# Side-chain changes in a helical minibinder against a Flavobacterium DUF4920 protein

## The starting design

The starting design was a 64-residue minibinder that laid two helices against the strands and loops of a DUF4920 domain-containing protein from Flavobacterium. All structures and binding outcomes here were predicted by computation, and none was measured experimentally.

Target sequence: MILFLSFNTNAQVSSKKKSIDIKDYVLFGEKFSSTKVYSNKQMLKKYESLKKGDTIKAQFRSDIKEVCKKKGCWMSMDLADSKESFVRFKDYGFFVPLNADKQNAIVNGIAYIDVVSVDELRHYAKDGGKSQEEINEITKPKITYAFQATGVLIKK

Starting binder sequence: QKTEEEKLKAILESMVRWLQWMLESGKFSLKELLKLKKEIEKVAKIYQKKTGEKLGFVKEALKF

Computed backbone of the complex, before any changes:
Amino acid sequence: MILFLSFNTNAQVSSKKKSIDIKDYVLFGEKFSSTKVYSNKQMLKKYESLKKGDTIKAQFRSDIKEVCKKKGCWMSMDLADSKESFVRFKDYGFFVPLNADKQNAIVNGIAYIDVVSVDELRHYAKDGGKSQEEINEITKPKITYAFQATGVLIKK
Amino acid sequence: QKTEEEKLKAILESMVRWLQWMLESGKFSLKELLKLKKEIEKVAKIYQKKTGEKLGFVKEALKF
């Protein structure tokens, strides 16, 4: 009579949205176990807490918005709030099909941010021949939410 | 450690599985299917150049 008492409430709620049946996916890159897979909103919160130079190991699930047309070397994934994660593939060990946009995916790897300071942006603008007025308009750093993936599961 | 040839073969296996799903699902246009065929052919040529081998599973998958 043991007792499948507690699993129904918490596990069902969590696993309903995060369960991974490998038959529903195609693996690209290195095989990985799906342990704690963040939602797109949770992943955005993780990115917002990172500083330049920090990394975290992570898995997250979201929709692929765009795949790089050159060799599938990048893909962008939705993070909520019109933000995106720019996912690249470690060591050129794999790439994704160019037509994978709009598919749901789970990525495994390392999240980090890339920050270009206002001073750096202004320096690049000056070197690029921008006017002083254009340079003066640069008031905020550019922040990119990046992810280096070792493996990707793309939902069929 | 996987060699470059082993990585290319694994990539081709994944792309072929993706193509098979696209064909079986019936959700994709011929244009989309042919675009993936082209991508697979590019990787297969790199594999053949490095190994001298033509992969039967790739050849069979591209017959549609």

On the binder's first helix, I11 packed against target F94 and F95, and M15 against F95. Binder S14 touched target F28 and hydrogen-bonded to the backbone of L27. Binder W18 lay among target V26, F28, P97, Q103, I154, K155 and K156 and hydrogen-bonded to N99. Further along, binder W21 met target K156 and binder M22 met target N99.

On the second helix, E39 packed on target L98 and hydrogen-bonded to its backbone, V43 touched target F95, and K35 sat near the like-charged target K69.

Every change was made in the binder. Each mutant was built from and compared with the baseline, the best design up to that point.

## I11K and S14Q

I11K with S14Q likely disfavored complex formation strongly, and no reliable pose emerged. Lysine brought a charge to a position that had rested on target F94 and F95, while glutamine lengthened a small side chain bonded to the target backbone. Either could have been responsible.

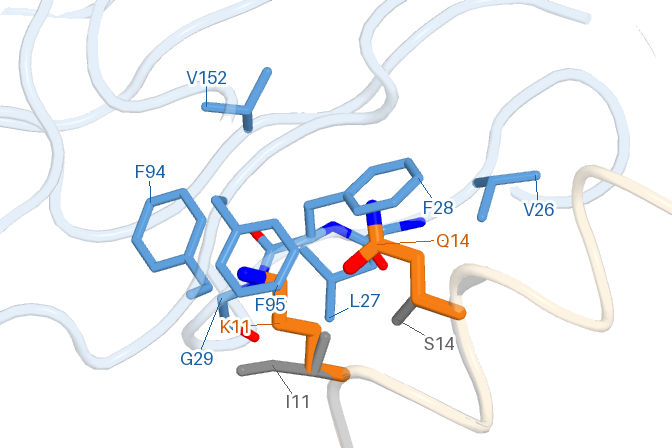
S14Q and I11K on the baseline pose near target L27, F28, F94 and F95, with old side chains gray, new ones orange and target residues blue. These views use one predicted model apiece and draw its polar contacts as dashes; only those that persist from model to model count as bonds in the text.

## K7L, W18F and E39M

K7L, W18F and E39M together appeared highly detrimental to binding, leaving the binder's placement uncertain. Binder K7 had only grazed target G93, so the other changes were the likelier causes. Phenylalanine lacks the ring NH with which W18 could bond to target N99, and methionine could not replace the hydrogen bond from E39 to target L98.

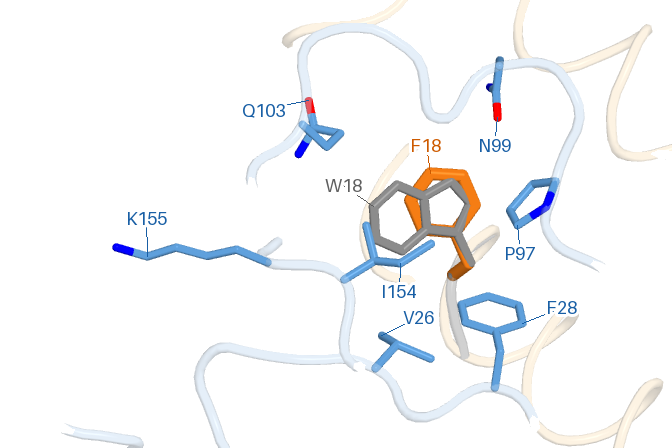
W18F on the baseline pose, among target V26, F28, P97, N99 and I154.

## I11Y, W18I and V43M

For I11Y, W18I and V43M, the predicted outcome was a large loss of affinity, with no dependable pose. Isoleucine offered much less surface than tryptophan to the patch around target V26, F28 and P97. The larger side chains at binder positions 11 and 43 may also have crowded target F95.

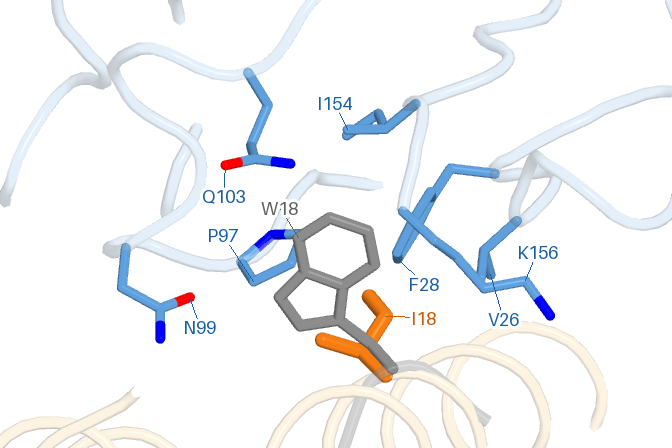
W18I on the baseline pose, among target V26, F28, P97, N99 and I154.

## K7R, R17E and K35E

K7R, R17E and K35E likely favored complex formation, and this mutant became the baseline. Binder E17 packed on target V26, which arginine had only brushed. E35 made no steady target contact but removed the positive charge near target K69. Binder R7 lightly touched target D91 and G93, and binder M15 lost its packing on target F95. Reduced repulsion from a lysine-rich target was a plausible explanation, though no change was tested alone.

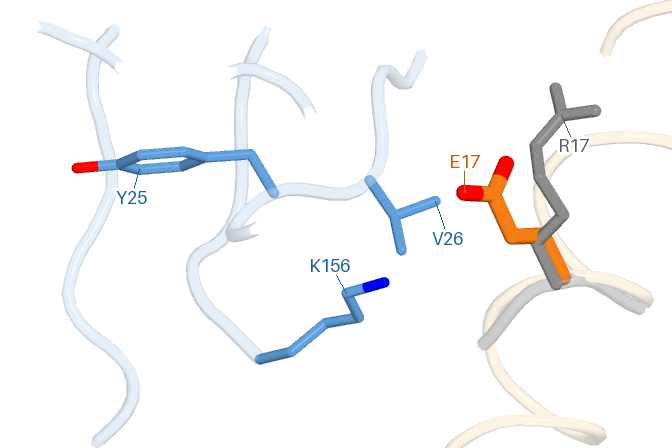
R17E beside target Y25, V26 and K156.

## E17D

E17D appeared strongly detrimental to binding. Aspartate kept the charge and still packed on target V26, while binder W18 lost contact with target K156. These small differences did not explain so large an effect, but negative charge alone seemed insufficient at this position.

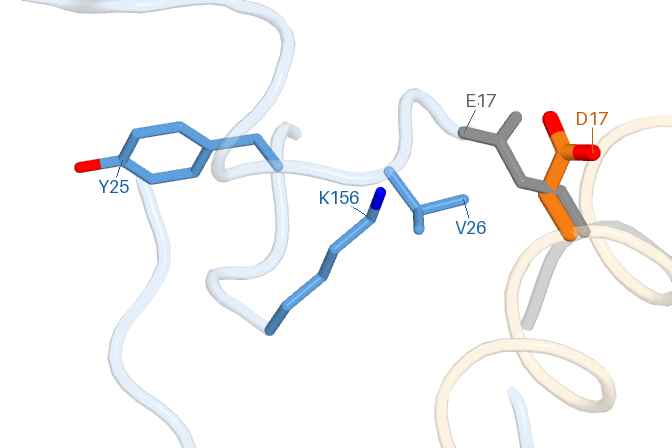
E17D beside target Y25, V26 and K156.

## L36E

The predicted outcome of L36E was a gain of affinity, and it was carried forward. Leucine had skimmed target P97, and glutamate also reached toward target N99, a suitable polar partner.

The clearer gains lay elsewhere. Binder E17 formed a salt bridge with target K156, R7 hydrogen-bonded to the backbone of target G93, and M15 returned to target F95, suggesting that the whole binder had settled slightly differently. Binder W18 lost target K156 here too, so that contact seemed dispensable.

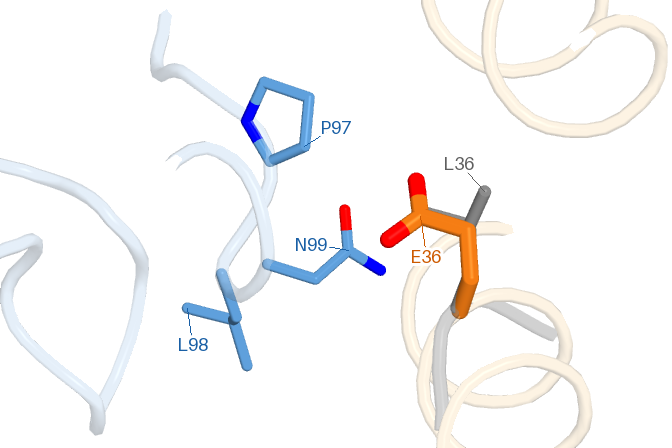
L36E beside target P97, L98 and N99.

## E17V and E36R

E17V with E36R likely disfavored complex formation by a wide margin, and the pose could not be trusted. Valine could not form the salt bridge to target K156, and arginine reversed the charge near target P97 and N99. Both changes removed an acid associated with an earlier predicted gain.

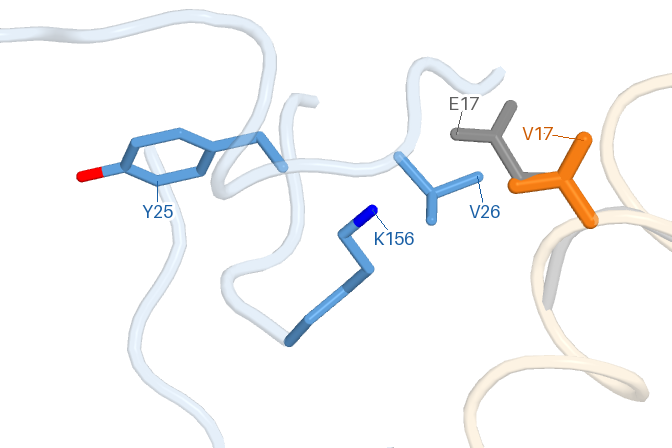
E17V on the baseline pose, beside target Y25, V26 and K156.

## I11M and E32N

I11M with E32N appeared beneficial to binding, and both entered the baseline. Methionine kept the packing on target F94 and F95 and extended it to target F28, as suits a flexible, unbranched side chain among aromatic rings. Binder position 32 only grazed target N99 before and after. The contacts pointed to M11, although the two changes were not separated.

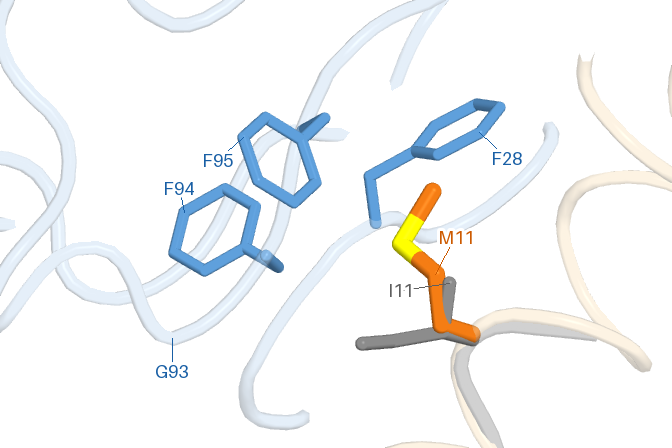
I11M among target F28, G93, F94 and F95.

## R7T, S14D and W18M

R7T, S14D and W18M gave a large predicted loss of affinity and no credible pose. Threonine shortened the side chain that now packed on target G93. Aspartate put a charge where serine had bonded to the backbone of target L27, and methionine gave up tryptophan's broad ring and its hydrogen bond to target N99. Their shares of the loss were unresolved.

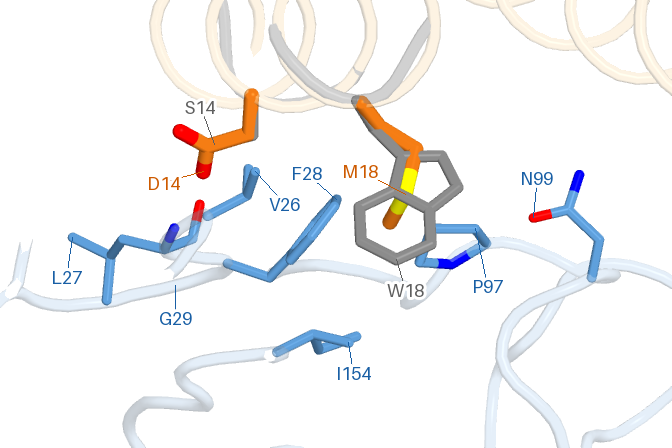
W18M and S14D on the baseline pose, near target V26, L27, F28, P97 and N99.

## E17W

E17W likely disfavored complex formation severely, with no well-defined placement of the binder. Glutamate had both packed on target V26 and paired with target K156. A bulky, neutral ring evidently could not substitute, even beside a hydrophobic valine.

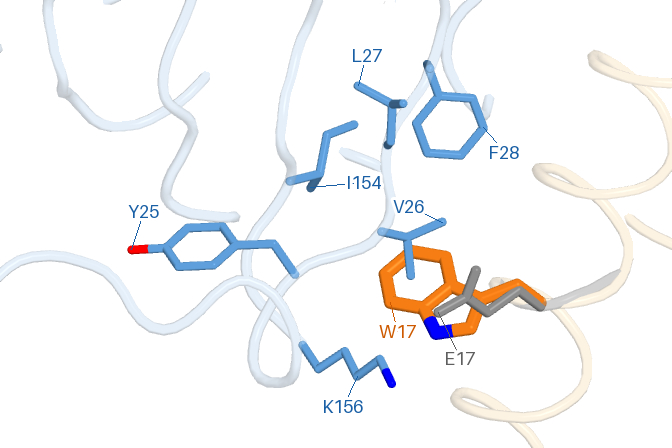
E17W on the baseline pose, near target Y25, V26, I154 and K156.

## S14A and E17G

S14A with E17G appeared very detrimental to binding. Alanine still packed on target F28 but had no hydroxyl to bond to the backbone of target L27. Glycine lost the salt bridge to target K156 and kept only slight contact with V26. Two polar interactions thus disappeared together.

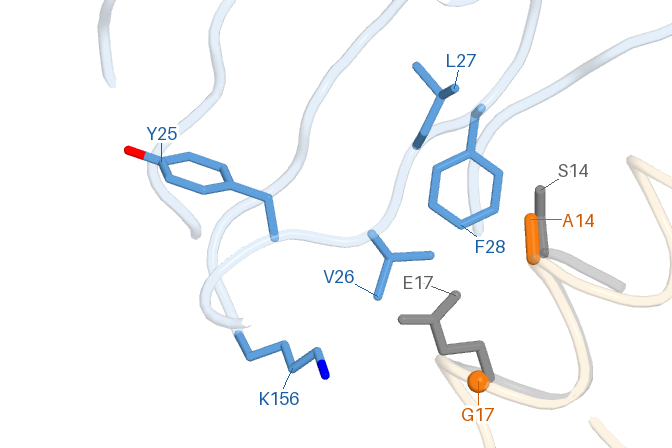
S14A and E17G near target V26, L27, F28 and K156.

## R7E and M11I

R7E with M11I brought a large loss of predicted affinity. Isoleucine kept target F94 and F95 but no longer reached target F28, and glutamate made only marginal contact with target G93. Because earlier baselines had accommodated I11, the charge reversal, not far from target D91, may have contributed substantially.

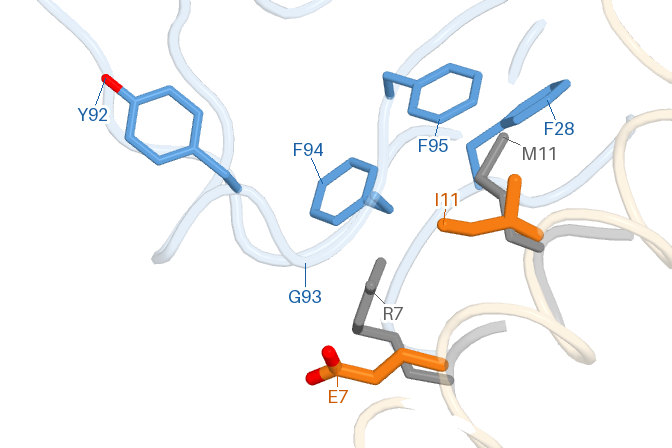
M11I and R7E near target F28, G93, F94 and F95.

## S14T and W18V

S14T with W18V likely disfavored complex formation strongly, and the binder took a different pose. T14 hydrogen-bonded to target K71 and packed on Y92 and F95, while V18 lay against target C73, R88 and Y92. Both had left their former partners, consistent with valine being too small to anchor the helix over target V26, F28 and P97. The threonine's branching may also have mattered.

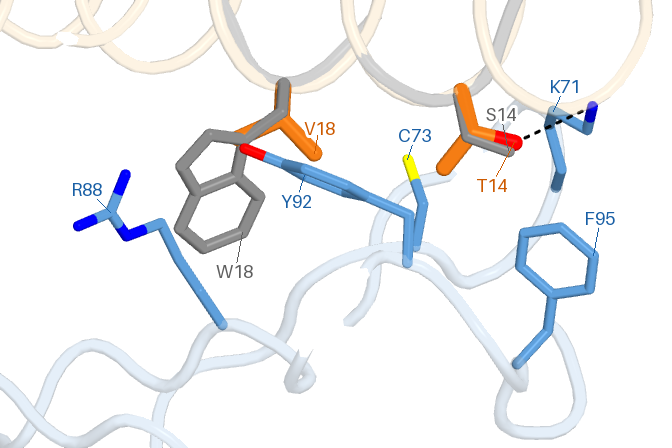
W18V and S14T, with the baseline binder laid onto the mutant's pose, near target K71, C73, R88, Y92 and F95.

## E17G

E17G alone appeared highly detrimental to binding. The salt bridge to target K156 and most of the contact with target V26 were lost, and glycine may also have weakened the helix. This change sufficed for a large predicted loss, so its earlier pairing with S14A said little about alanine.

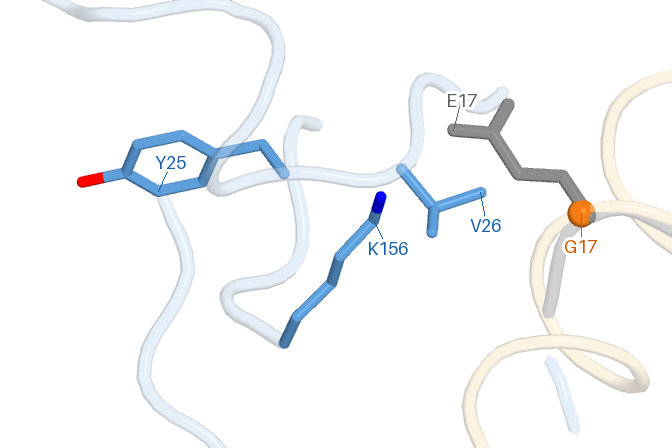
E17G beside target Y25, V26 and K156.

## S14R

For S14R, the prediction was a large loss of affinity. Arginine packed on target V26 and F28 but dropped the hydrogen bond to L27. Binder M11 lost target F28 and F94, and binder W18 lost its bond to target N99. New contacts, from binder W18 to target A100 and binder N32 to target N99, did not compensate. The long side chain probably pushed the helix out of its close fit.

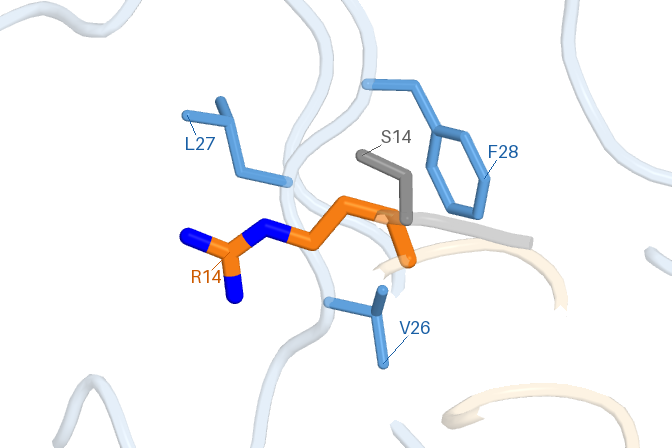
S14R beside target V26, L27 and F28.

## E36F and E39D

E36F with E39D likely disfavored complex formation, though less severely than the other setbacks. In this baseline, binder E36 hydrogen-bonded to target N99, and phenylalanine traded that bond for packing on target P97. The shorter D39 scarcely reached target L98, on which glutamate had packed. Either loss could have weakened the second helix's hold.

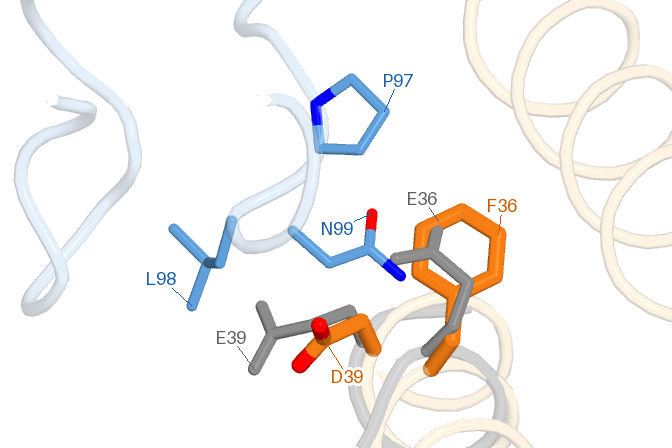
E36F and E39D beside target P97, L98 and N99.

## W21Q, M22W and E36S

W21Q, M22W and E36S together appeared strongly detrimental to binding. Each kept its target partner: Q21 packed on K156, W22 packed on N99, and S36 hydrogen-bonded to N99. Target N99 gained contact with binder N32 and lost it with the binder's own F28, a loop residue. This modest rearrangement did not account for the size of the predicted loss.

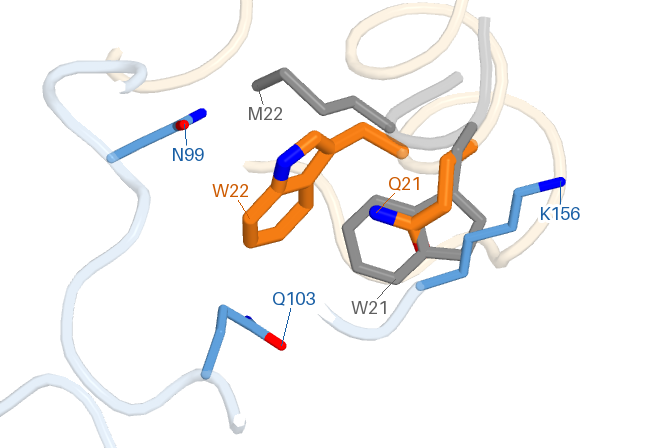
W21Q and M22W near target N99, Q103 and K156.

## E17W, W21Q and M22N

The predicted outcome of E17W, W21Q and M22N was a large loss of affinity, without a reliable pose. Binder positions 17 and 21 lost the acid and the aromatic ring that had met target K156, and asparagine shortened the side chain packed on target N99. E17W alone had fared similarly, so the other changes could not be judged.

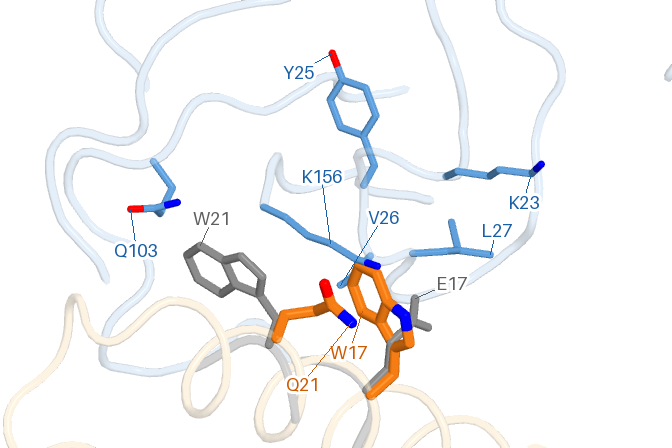
E17W and W21Q on the baseline pose, near target V26, Q103 and K156.

## The final design

The best design was the mutant that added I11M and E32N to K7R, R17E, K35E and L36E. Its predicted binding was far better than that of the starting design, and its interface was modelled with confidence.

Final binder sequence: QKTEEERLKAMLESMVEWLQWMLESGKFSLKNLLEEKKEIEKVAKIYQKKTGEKLGFVKEALKF

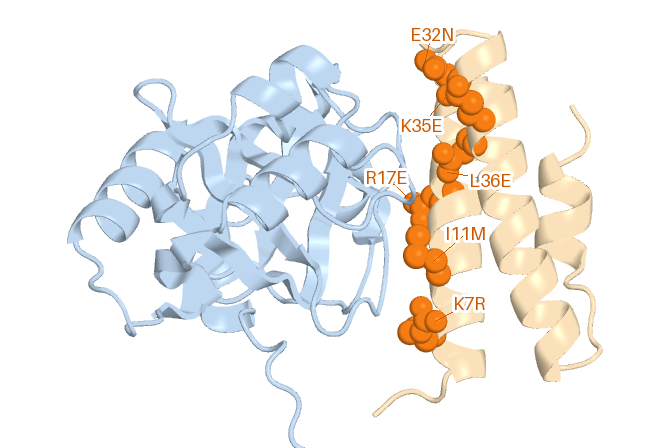
The final complex, with the target pale blue, the binder pale orange and side chains that differ from the start shown as orange spheres.

## What the predictions favored against this target

The binder's first helix carried most of the interface. The predictions favored tryptophan at position 18, covering target V26, F28, P97, Q103 and I154 and bonding to N99. Every mutant with a smaller residue there fared much worse, though each carried other changes. Position 11 suited a flexible hydrophobic side chain such as methionine among target F28, F94 and F95. Position 14 suited a small hydrogen-bonding residue, serine, against the backbone of target L27.

Single changes gave the firmest evidence. They favored glutamate over aspartate, glycine or tryptophan at binder position 17, where it could span target V26 and K156. They also favored serine over arginine at 14, and glutamate over leucine at 36, near target N99.

On weaker evidence, the predictions favored binder R7 on target G93, W21 on K156, M22 and the loop residue F28 on N99, and E39 on L98. They argued against shrinking W18, adding bulk at 14, shortening or neutralizing E17, and placing positive charge at binder positions 11, 35 or 36.